A binder for this site on an EF-hand domain-containing protein from Trametes has to cope with mixed chemistry. Along a largely helical surface, valine, proline and alanine lie among charged side chains, so covering the nonpolar patches risks cutting a charge off from water without giving it a partner. The binder here is a nanobody, numbered sequentially along its chain rather than by an antibody scheme. Nothing was measured: all structures and effects below come from structure prediction.

Target: MSFYLKHRNFKVMASIFKISTGDRHSIRWEDFVHTMSALGFRYSTNKGSQRTFKPRRSELKPNFRCHEERQLDAYRQDVIAPKLTAHFGWTASSFKLKQ

Starting nanobody: QVQLVESGGGLVQAGASLRLSCAASGSFSSSYIYAVGWYRQAPGKQRELVAAIAWRKPITNYADSVKGRFTISRDRAKNMVYLQMNSLKPEDTAVYYCNFLFVTLDDDELSWGQGTQVTVSS

Modelled complex:
């Protein structure tokens, strides 16, 4: 299953999954949340820095949890990518730029 | 502290098979292993996902370019991950790295191996 994303959101996933060549920029937490909303997830806060992304269609997948970072640097992107892959089955081929 | 050691790389002709292994050793609890994967990096290219497998349920994910040819598996008792590579093509030439993702309530930690070279000649 492929997601077709507007440029703003595509840039986030393209960085995380290394779809684009070249520079790897830090991702603001707000842009990651915006992208997850476009992918069909509600965002909620938990205690401390823990955050939860719930699919709006609740029968699909368990909640995805991660810690909020002000920015996701390259290392944090390398960590979250395999977590998203294991949790959702997402890979670089899952995301396409919406024309 | 976790050490990951890849083995099984080499030089083969197109159409051949190779089996890569990755062993995790050191100070860790296998209950924290969340997912393991194989990645590859060809000269001048970024490291890319080849295959991943979730640790507890063996749900697999493959890059489109290797589907039907490569199979990832893991042995939870031995803390090992494997990549069976069939019908190898010259474009599969790369350094192959394994990784283990450890997830606890407090943090996530990603560990990488040193890599093993796979070279496929035409």
């Amino acid at each position: 299953m492929s997601f077709y994303l507007k440029h703003r959101n595509f840039k986030v996933m393209a960085s995380i999954f290394k779809i684009s060549t070249g520079d790897r920029h830090s991702i603001r937490w707000e842009d990651f949340v915006h992208t997850m909303s476009a992918l069909g997830f509600r965002y909620s806060t938990n205690k401390g820095s823990q955050r939860t992304f719930k699919p709006r269609r609740s029968e699909l997948k368990p909640n995805f949890r991660c810690h909020e970072e002000r920015q996701l640097d390259a290392y944090r992107q390398d960590v979250i990518a395999p977590k998203l892959t294991a949790h959702f089955g997402w890979t670089a081929s899952s995301f396409k730029l919406k024309q | 502290q976790v050490q990951l050691v890849e083995s099984g790389g080499g030089l083969v002709q197109a159409g051949a098979s190779l089996r890569l292994s990755c062993a995790a050793s050191g100070s860790f609890s296998s209950s924290y292993i969340y997912a393991v994967g194989w990645y590859r990096q060809a000269p001048g290219k970024q490291r890319e996902l080849v295959a991943a497998i979730a640790w507890r349920k063996p749900i697999t994910n493959y890059a489109d370019s290797v589907k039907g040819r490569f199979t990832i598996s893991r042995d939870r008792a031995k803390n090992m991950v494997y990549l069976q590579m069939n019908s190898l093509k010259p474009e599969d030439t790369a350094v192959y790295y394994c990784n283990f993702l450890f997830v606890t309530l407090d943090d996530d930690e990603l560990s990488w191996g040193q890599g093993t070279q796979v070279t496929v000649s035409s």

Each round changes the incumbent, the best design so far, and is judged against it.

Q: Round 1 puts glutamate in place of Asp106, leucine in place of Asp108, isoleucine in place of Glu109 and valine in place of Leu110, all in CDR3. What happens?

A: Computed binding drops steeply, and the model cannot place the binder reliably. In the starting design, Asp108 forms a salt bridge with target Lys83, and Leu110 rests against target Asp78 and Val79. Leucine cannot pair with a charge and valine has less reach, but no single change can be blamed.

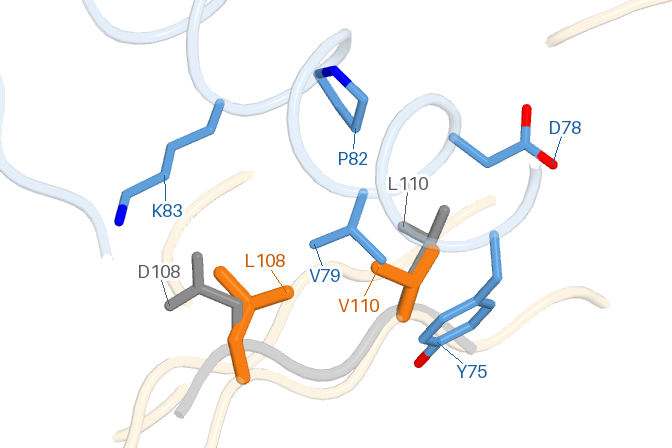
Leu108 and Val110 overlaid on the earlier pose near target Val79 and Lys83, with old side chains gray, new ones orange and target residues blue. Dashes in these pictures mark polar contacts in a single prediction; the text counts only contacts that most of the models share.

Q: What about aspartate in place of Leu110 alone?

A: It scores far below the incumbent, with no dependable pose. A carboxylate probably suits neither of the leucine's target partners, since Asp78 repels it and Val79 offers no hydrogen bond.

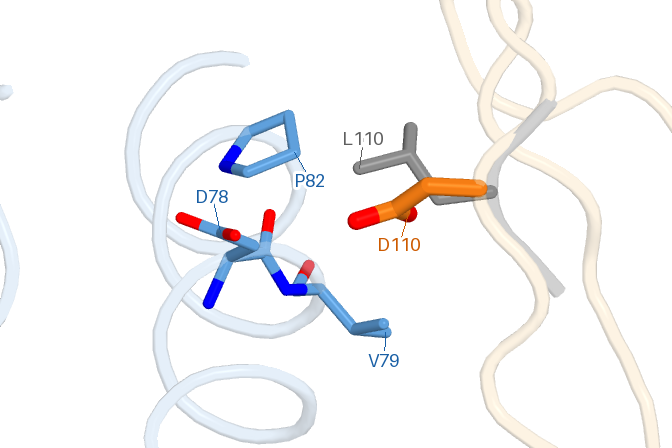
Asp110 overlaid on the earlier pose by target Asp78, Val79 and Pro82.

Q: Round 3 has isoleucine in place of both Asn61 and Asp108, threonine in place of Leu105 and methionine in place of Leu110. How does it fare?

A: Computed binding falls sharply and the docking becomes uncertain. Asn61, in CDR2, hydrogen-bonds to the backbone of target Thr85. Isoleucine side chains can supply neither that bond nor the Lys83 salt bridge, and both losses may matter.

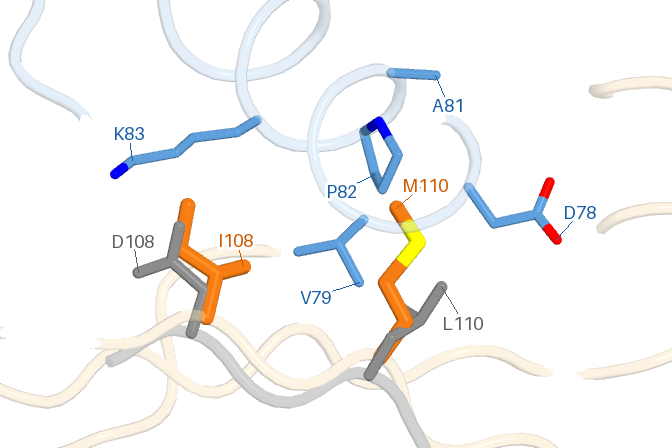
Ile108 and Met110 overlaid on the earlier pose near target Asp78, Val79 and Lys83.

Q: What follows from tyrosine in place of Ala54, threonine in place of Val103, tryptophan in place of Asp108 and asparagine in place of Leu110?

A: The variant scores far below the incumbent and finds no convincing position. Val103 and Leu110 lie against target Lys83 and Val79, respectively. Making them polar while removing the charge at 108 plausibly mismatches this surface.

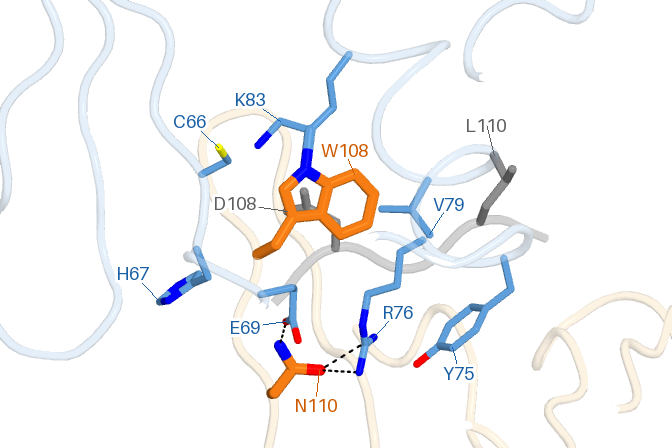
Trp108 and Asn110 with target residues including Arg76, Val79 and Lys83.

Q: Round 5 brings glutamate in place of Asp106, lysine in place of Asp108, arginine in place of Glu109 and phenylalanine in place of Leu110. What is the effect?

A: Computed binding goes far down, leaving the arrangement unresolved. In the old pose, Lys108 would face the like charge of target Lys83, one possible cause among several.

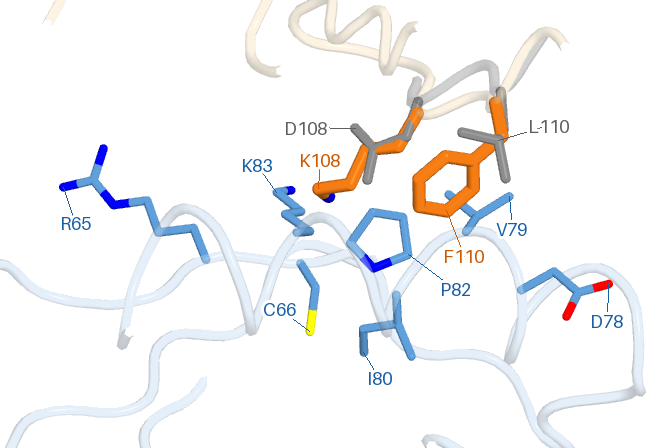
Lys108 and Phe110 overlaid on the earlier pose near target Val79, Pro82 and Lys83.

Q: What does lysine in place of Ile59 do in CDR2?

A: Computed binding goes up, and this design becomes the incumbent. Ile59 has no consistent target contact, and the lysine only grazes target Phe88 and Gly89. A charged side chain may suit this exposed edge, but such faint contacts do not explain the gain.

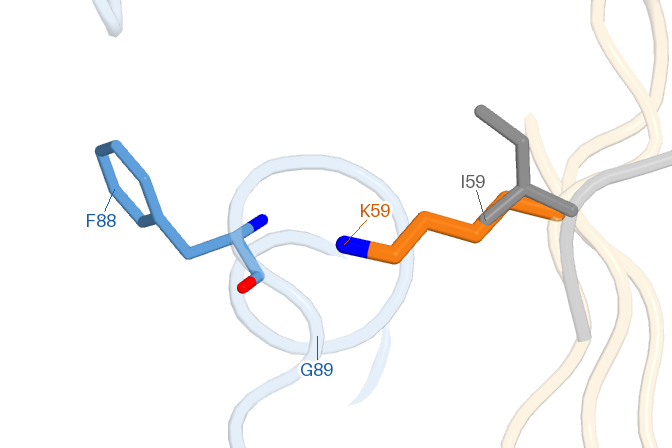
Lys59 beside target Phe88 and Gly89.

Q: Round 7 takes alanine in place of Tyr34, lysine in place of Ala54, isoleucine in place of Asn61 and valine in place of Leu110. Where does it land?

A: Far below the incumbent, without a trustworthy pose. Tyr34, in CDR1, covers target Lys83 and Ala86 and hydrogen-bonds to His87. Alanine removes the whole ring, though the accompanying changes obscure what that costs.

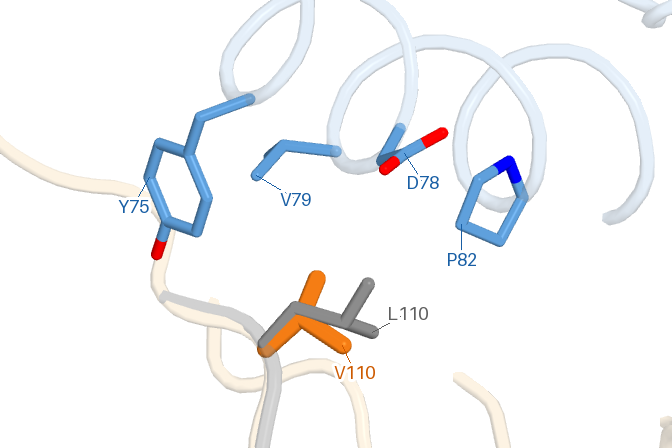
Val110 overlaid on the earlier pose near target Asp78, Val79 and Pro82.

Q: And glycine in place of Asn61, phenylalanine in place of both Leu101 and Asp108, and isoleucine in place of Glu109?

A: Computed binding drops heavily, and the pose is in doubt. Leu101 nestles against target Pro82 and Lys83, where a rigid ring may fit poorly. The variant also lacks the Asn61 side chain and the acid at 108.

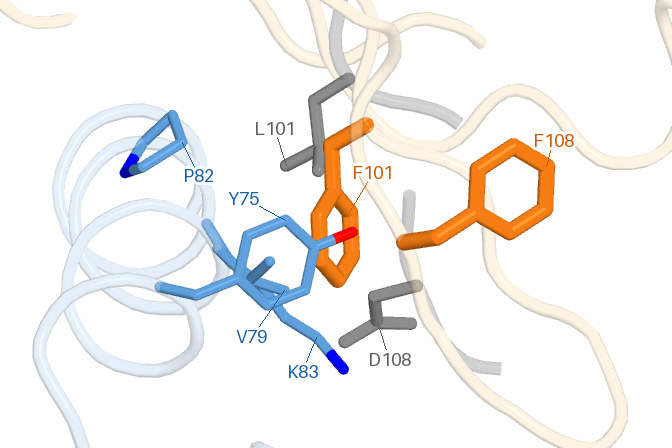
Phe101 and Phe108 with target Tyr75, Val79, Pro82 and Lys83.

Q: Round 9 has just asparagine in place of Asp108. What comes of it?

A: It scores below the incumbent. Asparagine keeps the shape of aspartate without its charge, and the salt bridge to target Lys83 gives way to a hydrogen bond. The binder adopts another pose, with Asn108 against target His87 and bonded to the backbone of target Asn63. The charge apparently helps hold the original orientation.

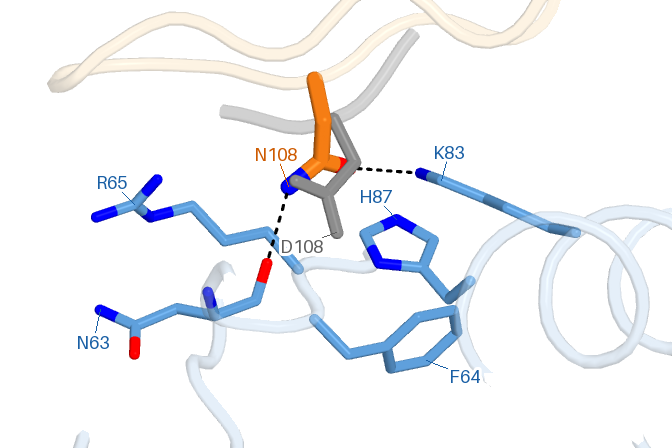
Asn108 with target Asn63, Lys83 and His87, the old binder overlaid on the new pose.

Q: How about isoleucine in place of Val103, phenylalanine in place of Leu105, and serine in place of both Asp107 and Glu109?

A: Computed binding holds about level, so the incumbent stays. Ile103 still leans on target Lys83. Position 105 loses its bond to target Gln50 but keeps one to His67, made through the binder's backbone and so needing no particular side chain. The salt bridge from Asp107 to target Arg76 disappears, suggesting it is dispensable or offset here.

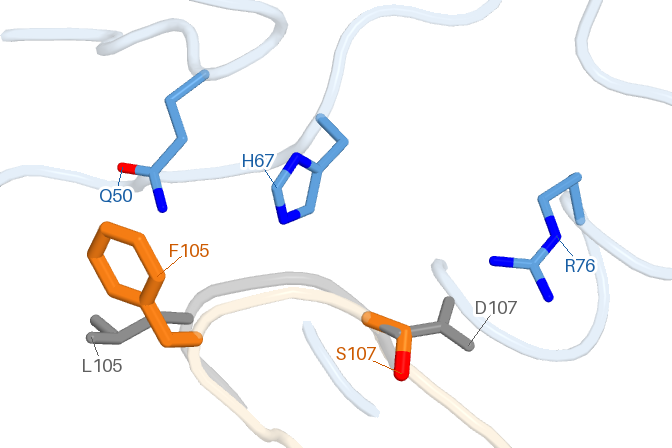
Phe105 and Ser107 with target Gln50, His67 and Arg76.

Q: Round 11 puts glutamate in place of Tyr34. What results?

A: Computed binding goes down sharply, with no reliable docking. Although target Lys83 is nearby, an acid seems a poor substitute for a ring covering that lysine and Ala86, perhaps because a carboxylate is costly to bury.

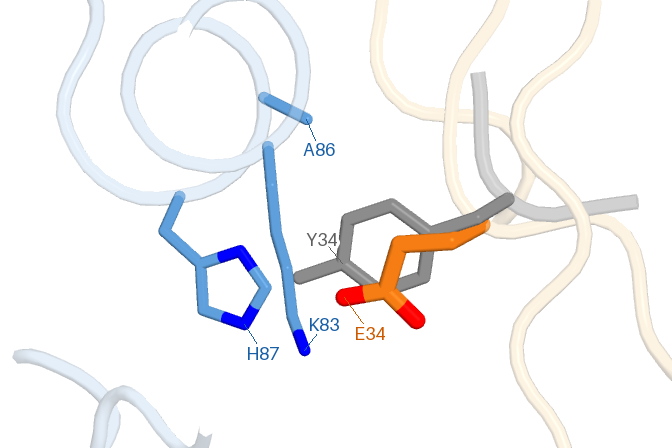
Glu34 with target Lys83, Ala86 and His87.

Q: What happens with tryptophan in place of Ala54, leucine in place of Lys59, and tyrosine in place of both Leu105 and Asp108?

A: This scores far below the incumbent and cannot be placed with confidence. It gives up the recently gained lysine and the salt bridge to target Lys83, so the added rings cannot be judged separately.

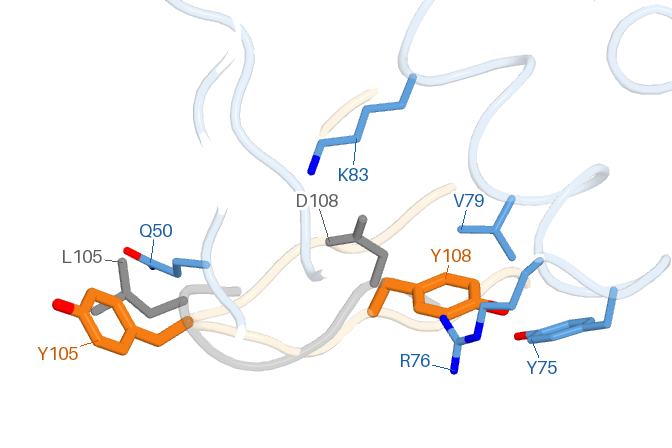
Tyr105 and Tyr108 overlaid on the earlier pose near target Gln50, Arg76 and Lys83.

Q: Round 13 uses leucine in place of Ala54. How does that compare?

A: Computed binding goes down. Leucine presses on target Ala86, which the alanine only brushes, and binder Lys59 gains a bond to the backbone of target His87. However, binder Tyr34 loses contact with Ala86, and Leu101 with target Pro82. The local gain seems to come at the expense of established packing.

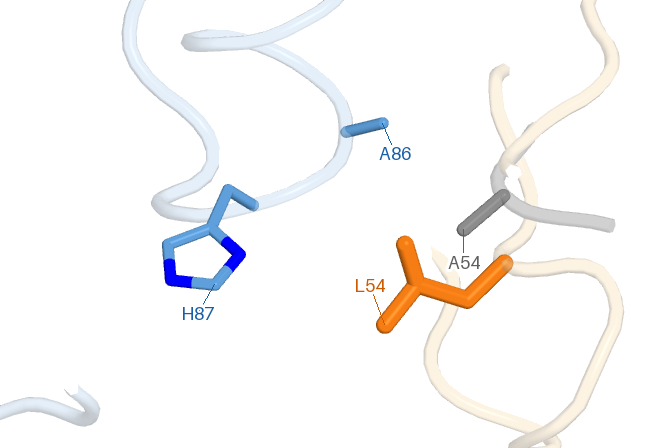
Leu54 beside target Ala86 and His87.

Q: What of tryptophan in place of Val103?

A: The design scores far below the incumbent, its pose unsettled. Valine and isoleucine both fit against target Lys83, so the much larger indole probably lacks room.

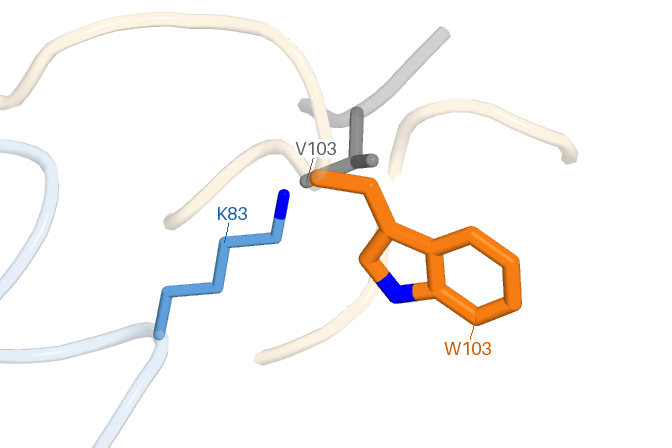
Trp103 overlaid on the earlier pose beside target Lys83.

Q: Round 15 combines phenylalanine in place of Tyr34, arginine in place of Ala54, aspartate in place of Leu105 and tyrosine in place of Glu109. What is the outcome?

A: Computed binding rises, making this the incumbent. Phe34 lies against target Ala86 and His87 without the tyrosine's hydrogen bond, and Arg54 also meets Ala86. Asp105 gives up the backbone bonds to target Gln50 and His67, while Tyr109 skims target Tyr75 and Val79. Framework Gln46 gains a bond to the backbone of target Lys18. All four changes carry forward, and none can be credited alone.

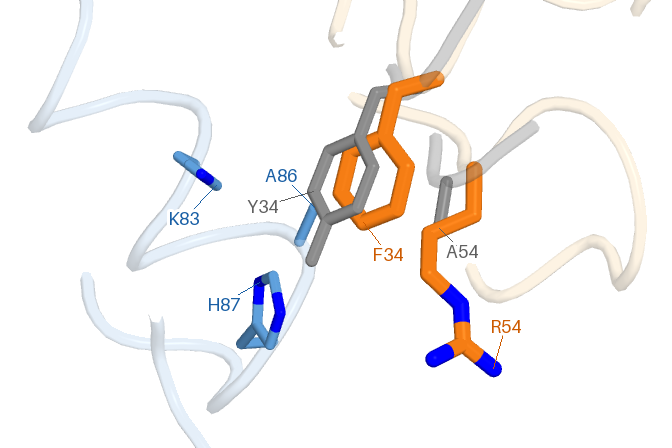
Phe34 and Arg54 with target Lys83, Ala86 and His87.

Q: What does tyrosine in place of Arg54 do?

A: Computed binding is about unchanged, and the arginine stays. Tyr54 bonds to the backbone of target His87 as the pose shifts. Binder Phe34 trades target Ala86 for Pro62, and Gln46 loses its bond to target Lys18, while binder Tyr39 reaches target Pro82. Gains and losses appear to cancel.

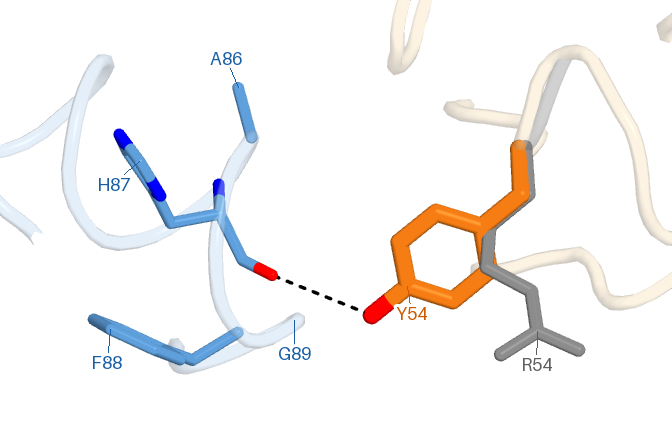
Tyr54 with target Ala86, His87 and Phe88, the old binder overlaid on the new pose.

Q: Round 17 joins tyrosine in place of Arg54 with isoleucine in place of Asp107, arginine in place of Tyr109 and phenylalanine in place of Leu110. What follows?

A: Computed binding plunges, and no credible pose emerges. Tyr54 is tolerated alone, so suspicion falls on the CDR3 changes. They remove the salt bridge to target Arg76 and replace a leucine that now spans target Asp78, Val79 and Pro82.

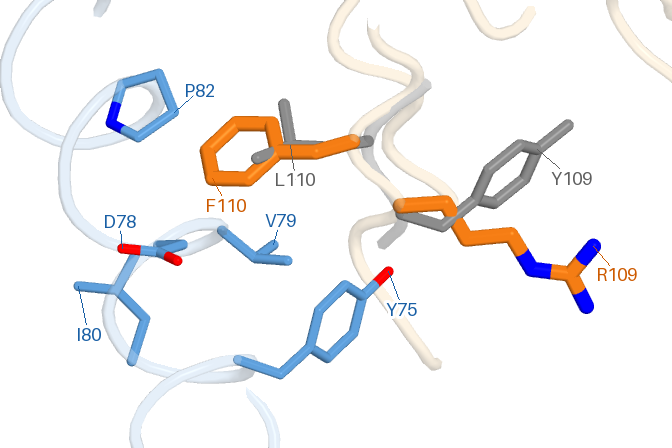
Arg109 and Phe110 overlaid on the earlier pose near target Tyr75, Val79 and Pro82.

Q: How does the binder fare with phenylalanine in place of each of Ala35, Tyr109 and Leu110, plus threonine in place of Asp105?

A: It scores far below the incumbent. Phe35, in CDR1, meets target Pro82, Thr85 and Ala86, where alanine only grazes Ala86. Phe110 rests on target Tyr75, Asp78 and Val79 but loses Pro82 and the backbone bond to Tyr75. Binder Asp108 also loses its backbone bond to target Arg76. The rings may be nudging CDR3 out of position.

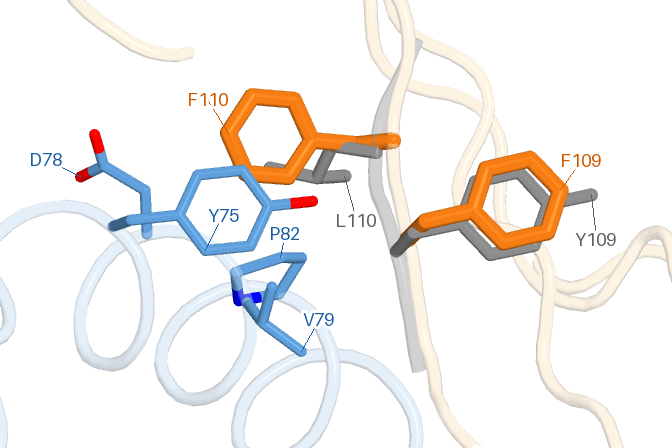
Phe109 and Phe110 with target Tyr75, Asp78, Val79 and Pro82.

Q: Round 19 puts leucine in place of Ala35. What is the result?

A: Computed binding goes far down. Leucine settles against target Pro82 and Ala86, but binder Asp106 loses its backbone bond to target His67. As with phenylalanine here, extra bulk coincides with a lost CDR3 bond, suggesting that a small residue lets the binder sit properly.

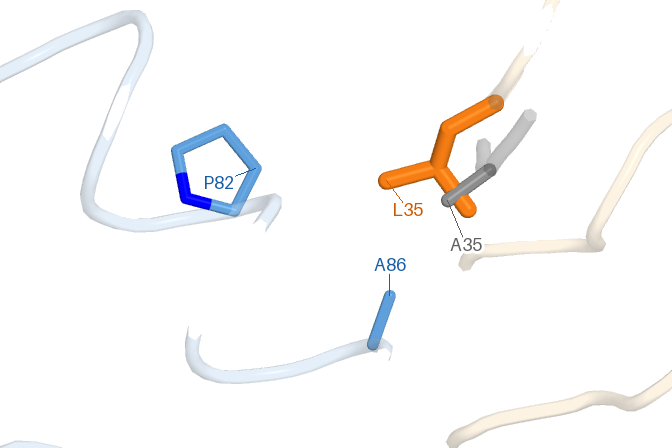
Leu35 beside target Pro82 and Ala86.

The best design overall comes from round 15, carrying Phe34, Arg54, Lys59, Asp105 and Tyr109. Its computed binding is far above the starting design's, and its interface is confidently predicted.

Final nanobody: QVQLVESGGGLVQAGASLRLSCAASGSFSSSYIFAVGWYRQAPGKQRELVAAIRWRKPKTNYADSVKGRFTISRDRAKNMVYLQMNSLKPEDTAVYYCNFLFVTDDDDYLSWGQGTQVTVSS

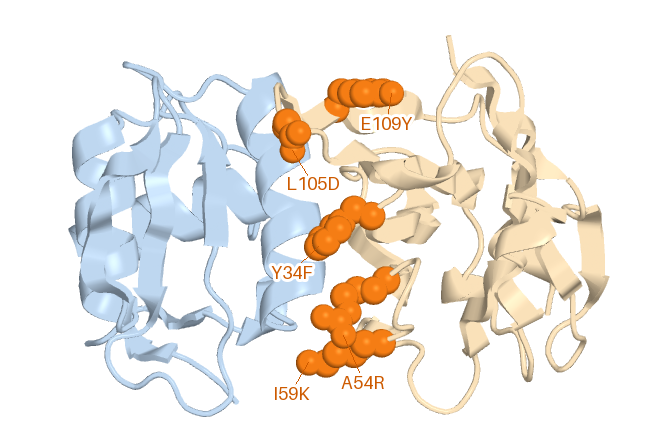
The final complex, with the target pale blue, the binder pale orange and side chains that differ from the start as orange spheres.

The predictions favor a binder that follows the target helix from Tyr75 to His87. They call for an acid at binder position 108 to pair with target Lys83, leucine at 110 over target Val79 and Pro82, and an aromatic ring at 34 against target Ala86 and His87. Position 103 takes valine or isoleucine, and 35 is best left small. Lysine is preferred to isoleucine at 59, while arginine and tyrosine serve about equally at 54. Binder Leu101, Asn61 and the backbone of Asp106 also contact the target, though none is tested alone, and positions 105 and 109 accept varied side chains.

The predictions argue against acids at 34 or 110, neutralizing 108, leucine at 54, and large side chains at 35 or 103. On this surface, an added contact can come with the loss of others that seem to matter more.